A leucine on a short helix, surrounded by acidic side chains, marked the binding site on the target, a DUF4258 domain-containing protein from the TACK group of archaea. Neighboring strands and loops completed the site, and the binder was a nanobody. All structures and effects on binding described here were computed, not measured, and may be mistaken.

Target sequence: MLKYTKHGKRRAVERGISEDMILEAILEPTYAYYDLSTGATVVFKKLDEKHLLVVYSREEDEVKVITTFITSVAQELIDRKLKSSVWVRVK

Starting nanobody, numbered sequentially rather than by an antibody scheme: EVQLVESGGGVVQPGGSLRLSCAASGFTISRNWMYWYRQAAGIERELIARINHKGDTLYVDSVKGRFTISRDNSENTMYLQMNSLRAEDTGLYYCAKSDLHAGRRLPGLIWGQGTLVTVSS

Modelled complex:
Amino acid sequence: MLKYTKHGKRRAVERGISEDMILEAILEPTYAYYDLSTGATVVFKKLDEKHLLVVYSREEDEVKVITTFITSVAQELIDRKLKSSVWVRVK
Amino acid sequence: EVQLVESGGGVVQPGGSLRLSCAASGFTISRNWMYWYRQAAGIERELIARINHKGDTLYVDSVKGRFTISRDNSENTMYLQMNSLRAEDTGLYYCAKSDLHAGRRLPGLIWGQGTLVTVSS
Repeated sequence: MLKYTKHGKRRAVERGISEDMILEAILEPTYAYYDLSTGATVVFKKLDEKHLLVVYSREEDEVKVITTFITSVAQELIDRKLKSSVWVRVK
Repeated sequence: EVQLVESGGGVVQPGGSLRLSCAASGFTISRNWMYWYRQAAGIERELIARINHKGDTLYVDSVKGRFTISRDNSENTMYLQMNSLRAEDTGLYYCAKSDLHAGRRLPGLIWGQGTLVTVSS
């Protein structure tokens, strides 16, 4: 079962992001990174011309969704985080 | 507690059919992502098909149109119907379930023991 930050599920719904979309991104990502500064996993799932981004952490018995949004500038974000060595490629 | 038991493997001629079963216990298949993989000798396991919790299916190109994944939620059992079998379909066939807590950085899988399919004349 997925957990969310306070108000996180409501914000995802407002952004048109269902729990099913989040699960698909976590289980079948297009790209995946590890964030060295936070210890979170960052996954991207391609949606036509955009990407769904999901940031989540794994705690003992739970997967907690920290942030999720749809972006048209995934590659720019990825390039910046890799250049600054904040993210390490996992997939 | 979680177990996956494959059955239905055997020896079949090219062009023949087999139906594999994956009996699940310790969890509900309809609430999980479920997979079929196969492994030929000397090769890594390869994904062939998956069915997600919504019942959506995905197949690799080499089996599209020949294999059909399905499930019977009342029997907690997943199936793989394999038609038009070819020699290259020979291998060990595994079912698996997603596990959000397994794996290092990405979710992992929980595996069955495998059932052998041999396609030869």

At the start, the nanobody's CDR1 and CDR2 loops faced the target's acidic D20, E24 and E28, while CDR3 reached from the helix leucine, L27, across the strands. Each candidate was made from and compared with the template, the best design up to that point.

## Candidate 1: K54N and P107Y

K54N replaced a CDR2 lysine that touched target D20 and formed a salt bridge with E24, while P107Y replaced a CDR3 proline resting on target I26 and L27. The pair ranked far worse, and the nanobody could not be placed reliably. Lost charge or added bulk could have been responsible.

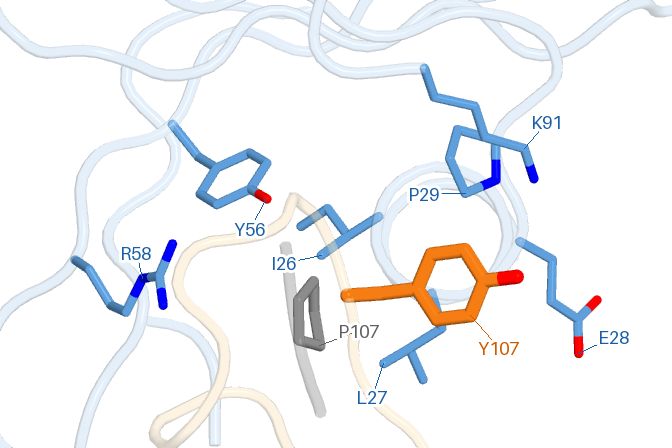
P107Y, with the old side chain in gray, the new one in orange and target residues, including I26 and L27, in blue. Here and below, any dashes link polar atoms that lie close in one sampled model; the text counts only contacts that most of the models share.

## Candidate 2: L100E and R105L

In CDR3, L100 lay against target L27, and R105 lay against Y34 and V90 with a backbone hydrogen bond to T41. Together, L100E and R105L were predicted to impair binding severely. No dependable complex emerged. A glutamate beside a leucine was a plausible liability, but the mutations were not separated.

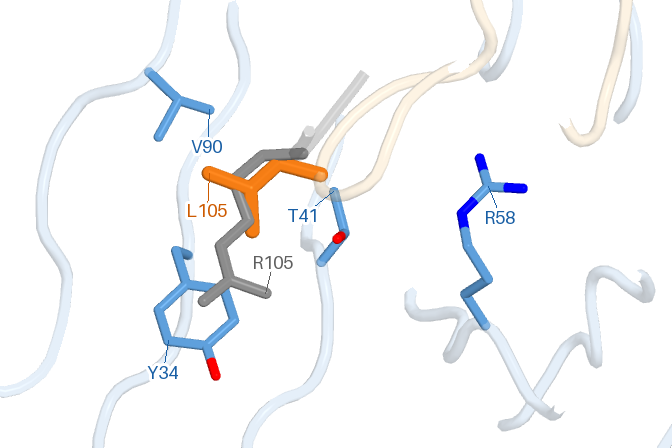
R105L beside target Y34, T41, R58 and V90.

## Candidate 3: W33F

W33F put a smaller ring in place of the CDR1 tryptophan that covered target E24, L27 and E28. This candidate ranked better and became the template. The phenylalanine kept those contacts and added L23. Binder Y35 gained a hydrogen bond to target E28 and binder S98 met L27, although R105 lost its backbone bond to T41. The smaller ring probably let its neighbors settle closer to the helix.

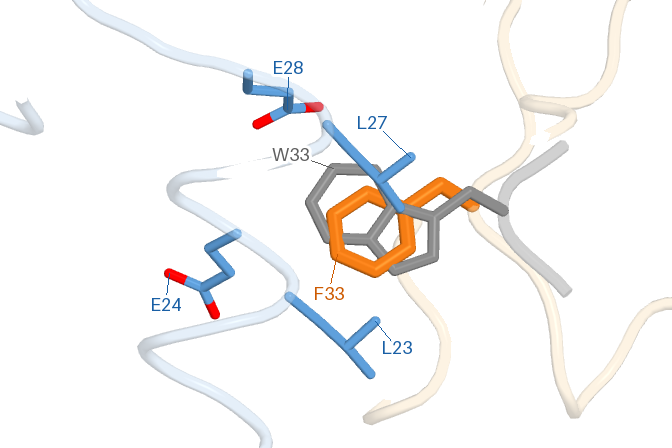
W33F against target L23, E24, L27 and E28.

## Candidate 4: N52K

N52K placed a positive charge where a CDR2 asparagine had only grazed target E24. Predicted binding was essentially unchanged, and the template was kept. The new lysine formed a salt bridge with E24, but binder K54 switched from E24 to D20 and binder H53 stopped packing against D20. These gains and losses apparently canceled.

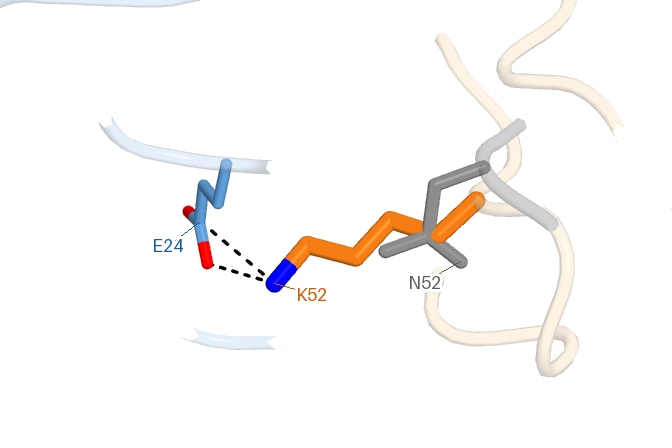
N52K near target E24.

## Candidate 5: F33V

F33V exchanged the ring spanning target L23, E24, L27 and E28 for a small, branched side chain. The mutation was expected to hurt binding. Valine made no lasting contact, and the nanobody shifted, with its Y35 and R50 leaving target E28 for L27 and D20, respectively. Valine seemed too short to hold CDR1 in position.

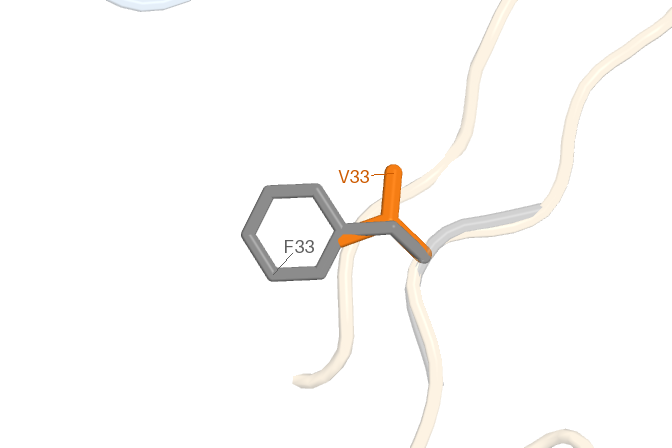
F33V, with the old binder overlaid on the new pose and no target residue near enough to draw.

## Candidate 6: L106E

Binder L106 sat on target A32 and V90 and made a backbone hydrogen bond to R58. With L106E, predicted binding was reduced. Glutamate kept the R58 bond and the V90 contact but lost A32, while binder R105 regained its bond to T41. This nonpolar patch probably offered a charged group little in return for shedding water.

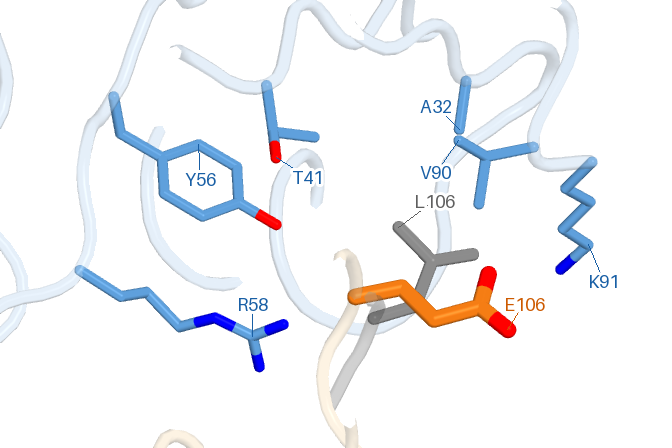
L106E among target residues including A32, R58 and V90.

## Candidate 7: R50N

R50N removed the CDR2 arginine that formed a salt bridge with target E28. The candidate ranked far worse and had no well-defined binding position. Short, neutral asparagine presumably lacked both the reach and the charge to engage the glutamate.

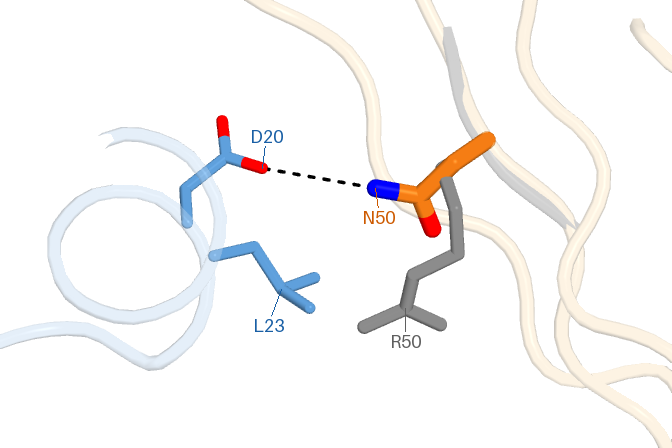
R50N near target D20 and L23, with the old binder overlaid on the new pose.

## Candidate 8: R105G

R105G deleted the CDR3 side chain lying across target Y34 and V90. It was predicted to impair binding. Glycine made backbone hydrogen bonds to target T41 and Y56, but the packing was gone and binder L106 lost its bond to R58. The arginine's long stem likely served as a packing surface, and glycine may also have loosened the loop.

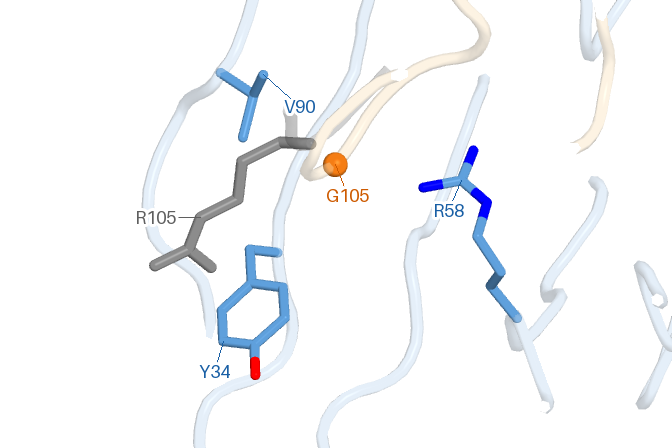
R105G beside target Y34, R58 and V90.

## Candidate 9: H101N and P107Y

Binder H101 touched target D61 and E62 and hydrogen-bonded to the backbone of E60 and D61, while P107 rested on I26 and L27. When H101N was combined with P107Y, predicted binding was sharply reduced, leaving no trustworthy arrangement. P107Y was shared with candidate 1, which cast suspicion on the bulky tyrosine without isolating it.

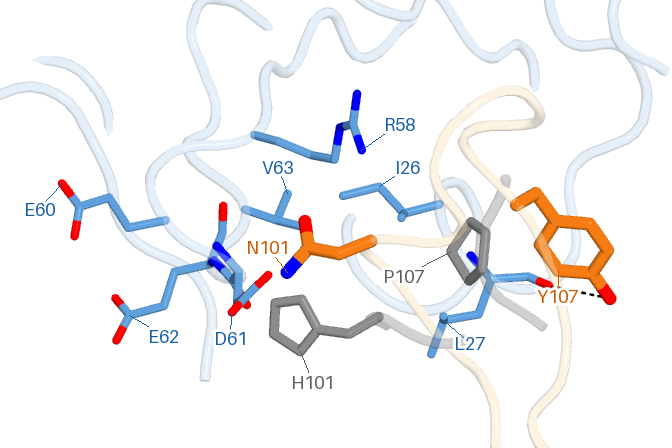
H101N and P107Y with target residues including I26, L27, D61 and E62.

## Candidate 10: Y35W

Y35W enlarged the CDR1 tyrosine that hydrogen-bonded to target E28. This was expected to hurt binding badly, and the nanobody's placement became uncertain. Tryptophan lacked the hydroxyl, and its wider ring may have crowded the interface.

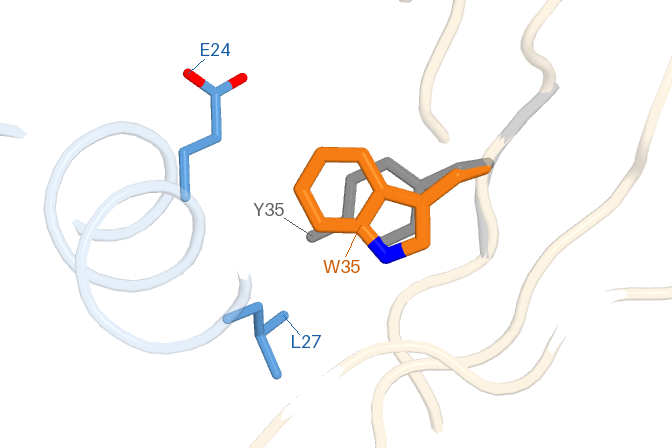
Y35W near target E24 and L27, with the old binder overlaid on the new pose.

## Candidate 11: L106F

L106F substituted an aromatic ring for the leucine on target A32 and V90. It ranked worse, with a complex too uncertain for contacts to be assigned. Since phenylalanine was also nonpolar, the result suggested that shape mattered here as well as polarity.

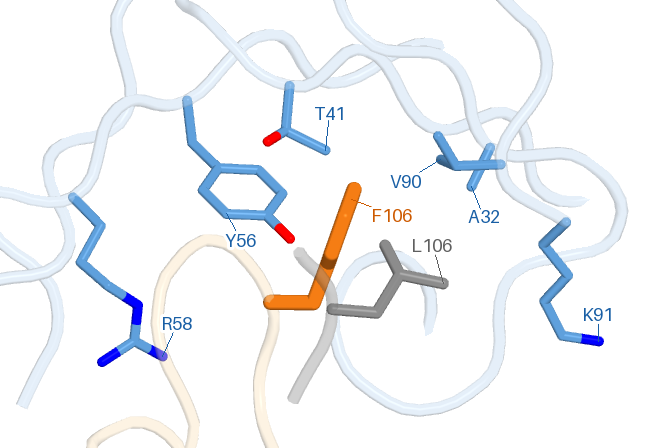
L106F among target residues including A32, Y56 and V90.

## Candidate 12: R105Y and L106W

R105Y and L106W put rings at adjacent CDR3 positions, the first of which had touched target Y34 and V90, and the second A32 and V90. Predicted binding was reduced. Tyrosine preserved the arginine's packing and added a backbone bond to target T41, whereas tryptophan moved to P29 and K91. That displacement was the likelier cause, though neither mutation was tested alone.

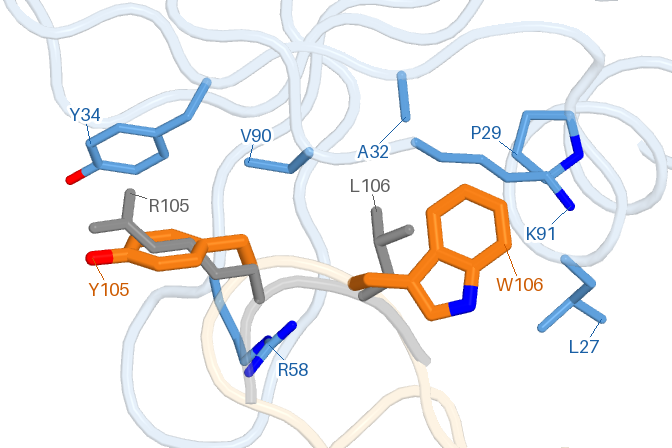
R105Y and L106W with target residues including P29, Y34, V90 and K91.

## Candidate 13: F33L and K54R

F33L removed the ring on target L23, E24, L27 and E28, and K54R altered the lysine paired with E24. The combination was predicted to impair binding greatly and gave no convincing complex. Because K54R preserved the charge, loss of the ring was the stronger suspect, in line with F33V.

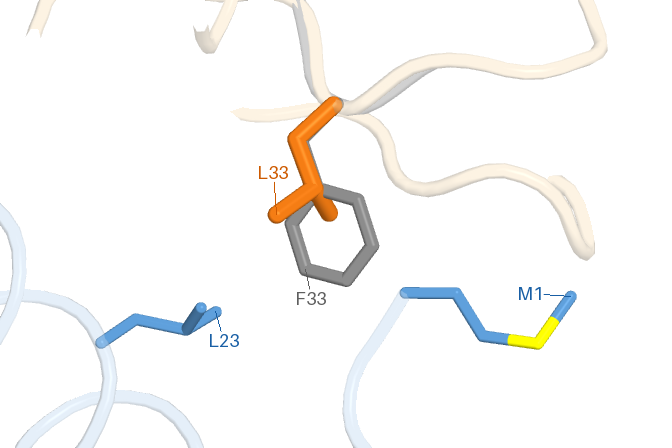
F33L near target M1 and L23, with the old binder overlaid on the new pose.

## Candidate 14: H53R

In CDR2, H53 touched target D20 and hydrogen-bonded to it. H53R was predicted to improve binding greatly and joined W33F in the template. Arginine formed salt bridges with both E19 and D20 and lay against L23. Meanwhile, target E24 traded binder K54 for R50 and was no longer close to the like-charged binder D56. A longer, dependably positive side chain appeared well suited to this acidic end of the helix.

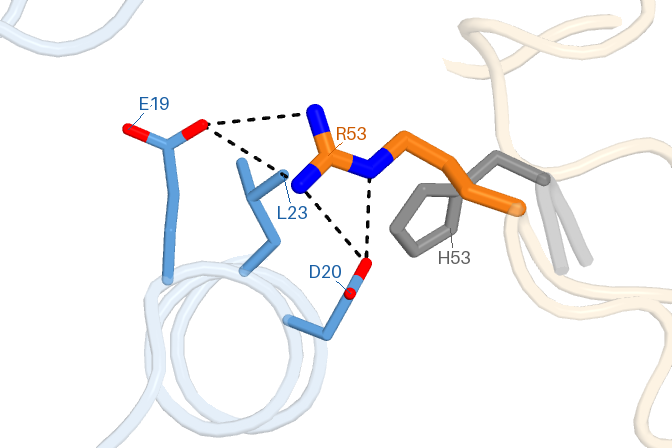
H53R beside target E19, D20 and L23.

## Candidate 15: R50H

R50H replaced the arginine that now bridged target E24 and E28. The candidate ranked far worse, and no reliable orientation was found. Like asparagine, histidine was shorter and largely uncharged, which supported the inference that this position needed a long, positive side chain.

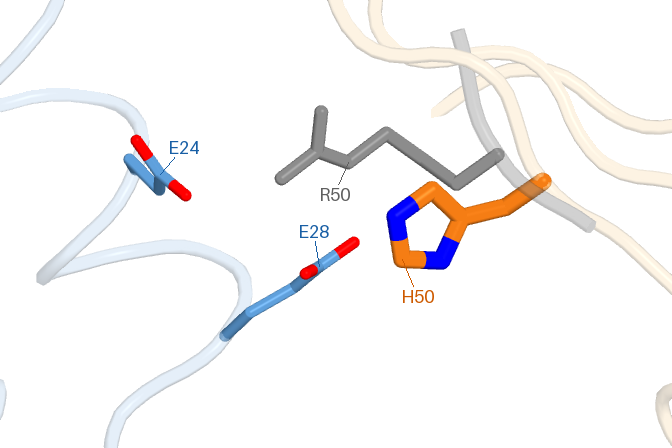
R50H beside target E24 and E28.

## Candidate 16: S98A and H101V

S98A and H101V made CDR3 less polar, where serine had touched target L27 and histidine had touched D61 and E62. Predicted binding was improved, and both mutations entered the template. The new residues kept those contacts, and V101 gained a backbone hydrogen bond to target R58 as binder L106 lost its own. Alanine may have matched L27 better, or valine may have favored a useful loop shape, so the credit belonged to the pair.

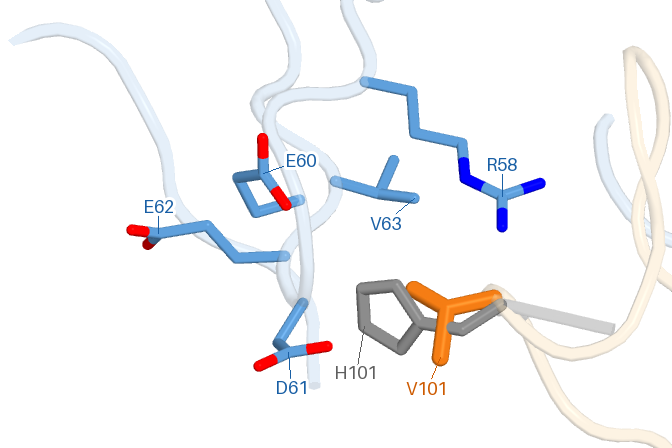
H101V with target residues including R58, D61 and E62.

## Candidate 17: R53Q

R53Q neutralized the arginine that paired with target E19 and D20 and leaned on L23. It was expected to hurt binding substantially. Glutamine made only a hydrogen bond to D20, and binder L100 and V101 lost contact with target L2 and E62, respectively. As with the original histidine, hydrogen bonding seemed a poor substitute for charge pairing.

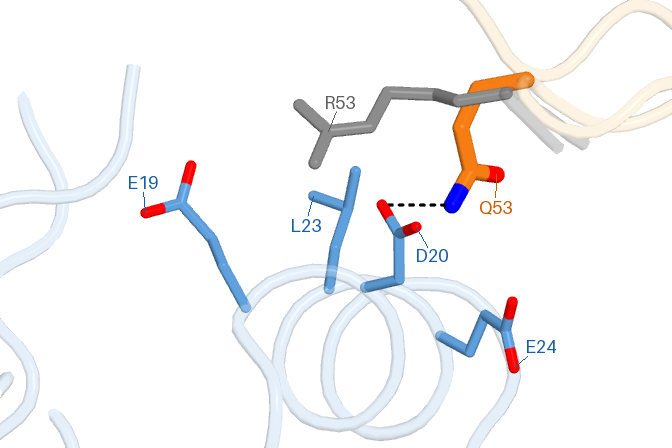
R53Q beside target E19, D20, L23 and E24.

## Candidate 18: R50Y and L106I

R50Y replaced the partner of target E24 and E28, and L106I moved the branch point of the side chain on A32 and V90. Predicted binding was greatly reduced, and the binding geometry was unresolved. The other mutations of R50 suggested that losing its charge was sufficient, so the effect of isoleucine remained unknown.

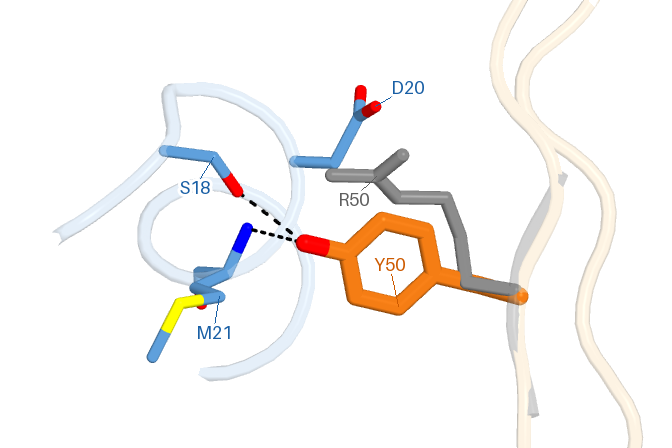
R50Y near target S18, D20 and M21, with the old binder overlaid on the new pose.

## Candidate 19: F33K

F33K introduced a positive charge in place of the ring covering target L23, E24, L27 and E28. It ranked far worse, with no credible placement on the target. Despite the nearby glutamates, a flexible lysine probably could not replace a flat, nonpolar surface against the leucines.

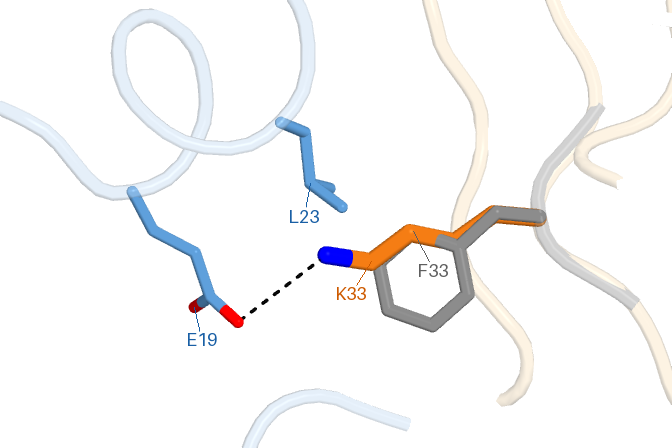
F33K near target E19 and L23, with the old binder overlaid on the new pose.

## What the predictions favored

The best design was candidate 16, which carried W33F, H53R, S98A and H101V. It ranked far better than the start, and its interface was predicted with confidence.

Final sequence: EVQLVESGGGVVQPGGSLRLSCAASGFTISRNFMYWYRQAAGIERELIARINRKGDTLYVDSVKGRFTISRDNSENTMYLQMNSLRAEDTGLYYCAKADLVAGRRLPGLIWGQGTLVTVSS

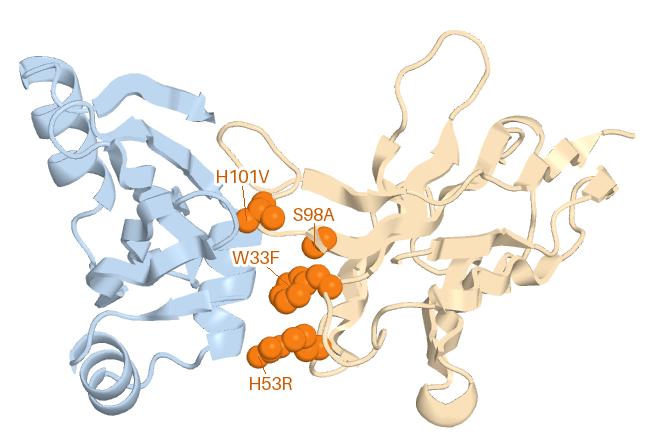
The whole final complex, with the target in pale blue, the binder in pale orange and side chains that differ from the start as orange spheres.

Along the target helix, the predictions favored a nonpolar center bordered by well-placed positive charges. Binder F33 and L100 covered target L23 and L27, with A98 and P107 also meeting L27. Around them, binder R53 paired with target E19 and D20, R50 paired with E24 and E28, and Y35 hydrogen-bonded to E28. An extra lysine at binder position 52 brought no clear gain.

On the strands, they favored leucine at binder position 106 against target A32 and V90, and a CDR3 shape that let V101, G103 and R104 make backbone hydrogen bonds to target R58.

The binder changes to avoid were shorter, neutral residues at 50 or 53, a small or charged residue at 33, tryptophan at 35, glycine at 105, and acidic or aromatic residues at 106. Glutamate at 100 and tyrosine at 107 also looked unfavorable, though only in paired mutations.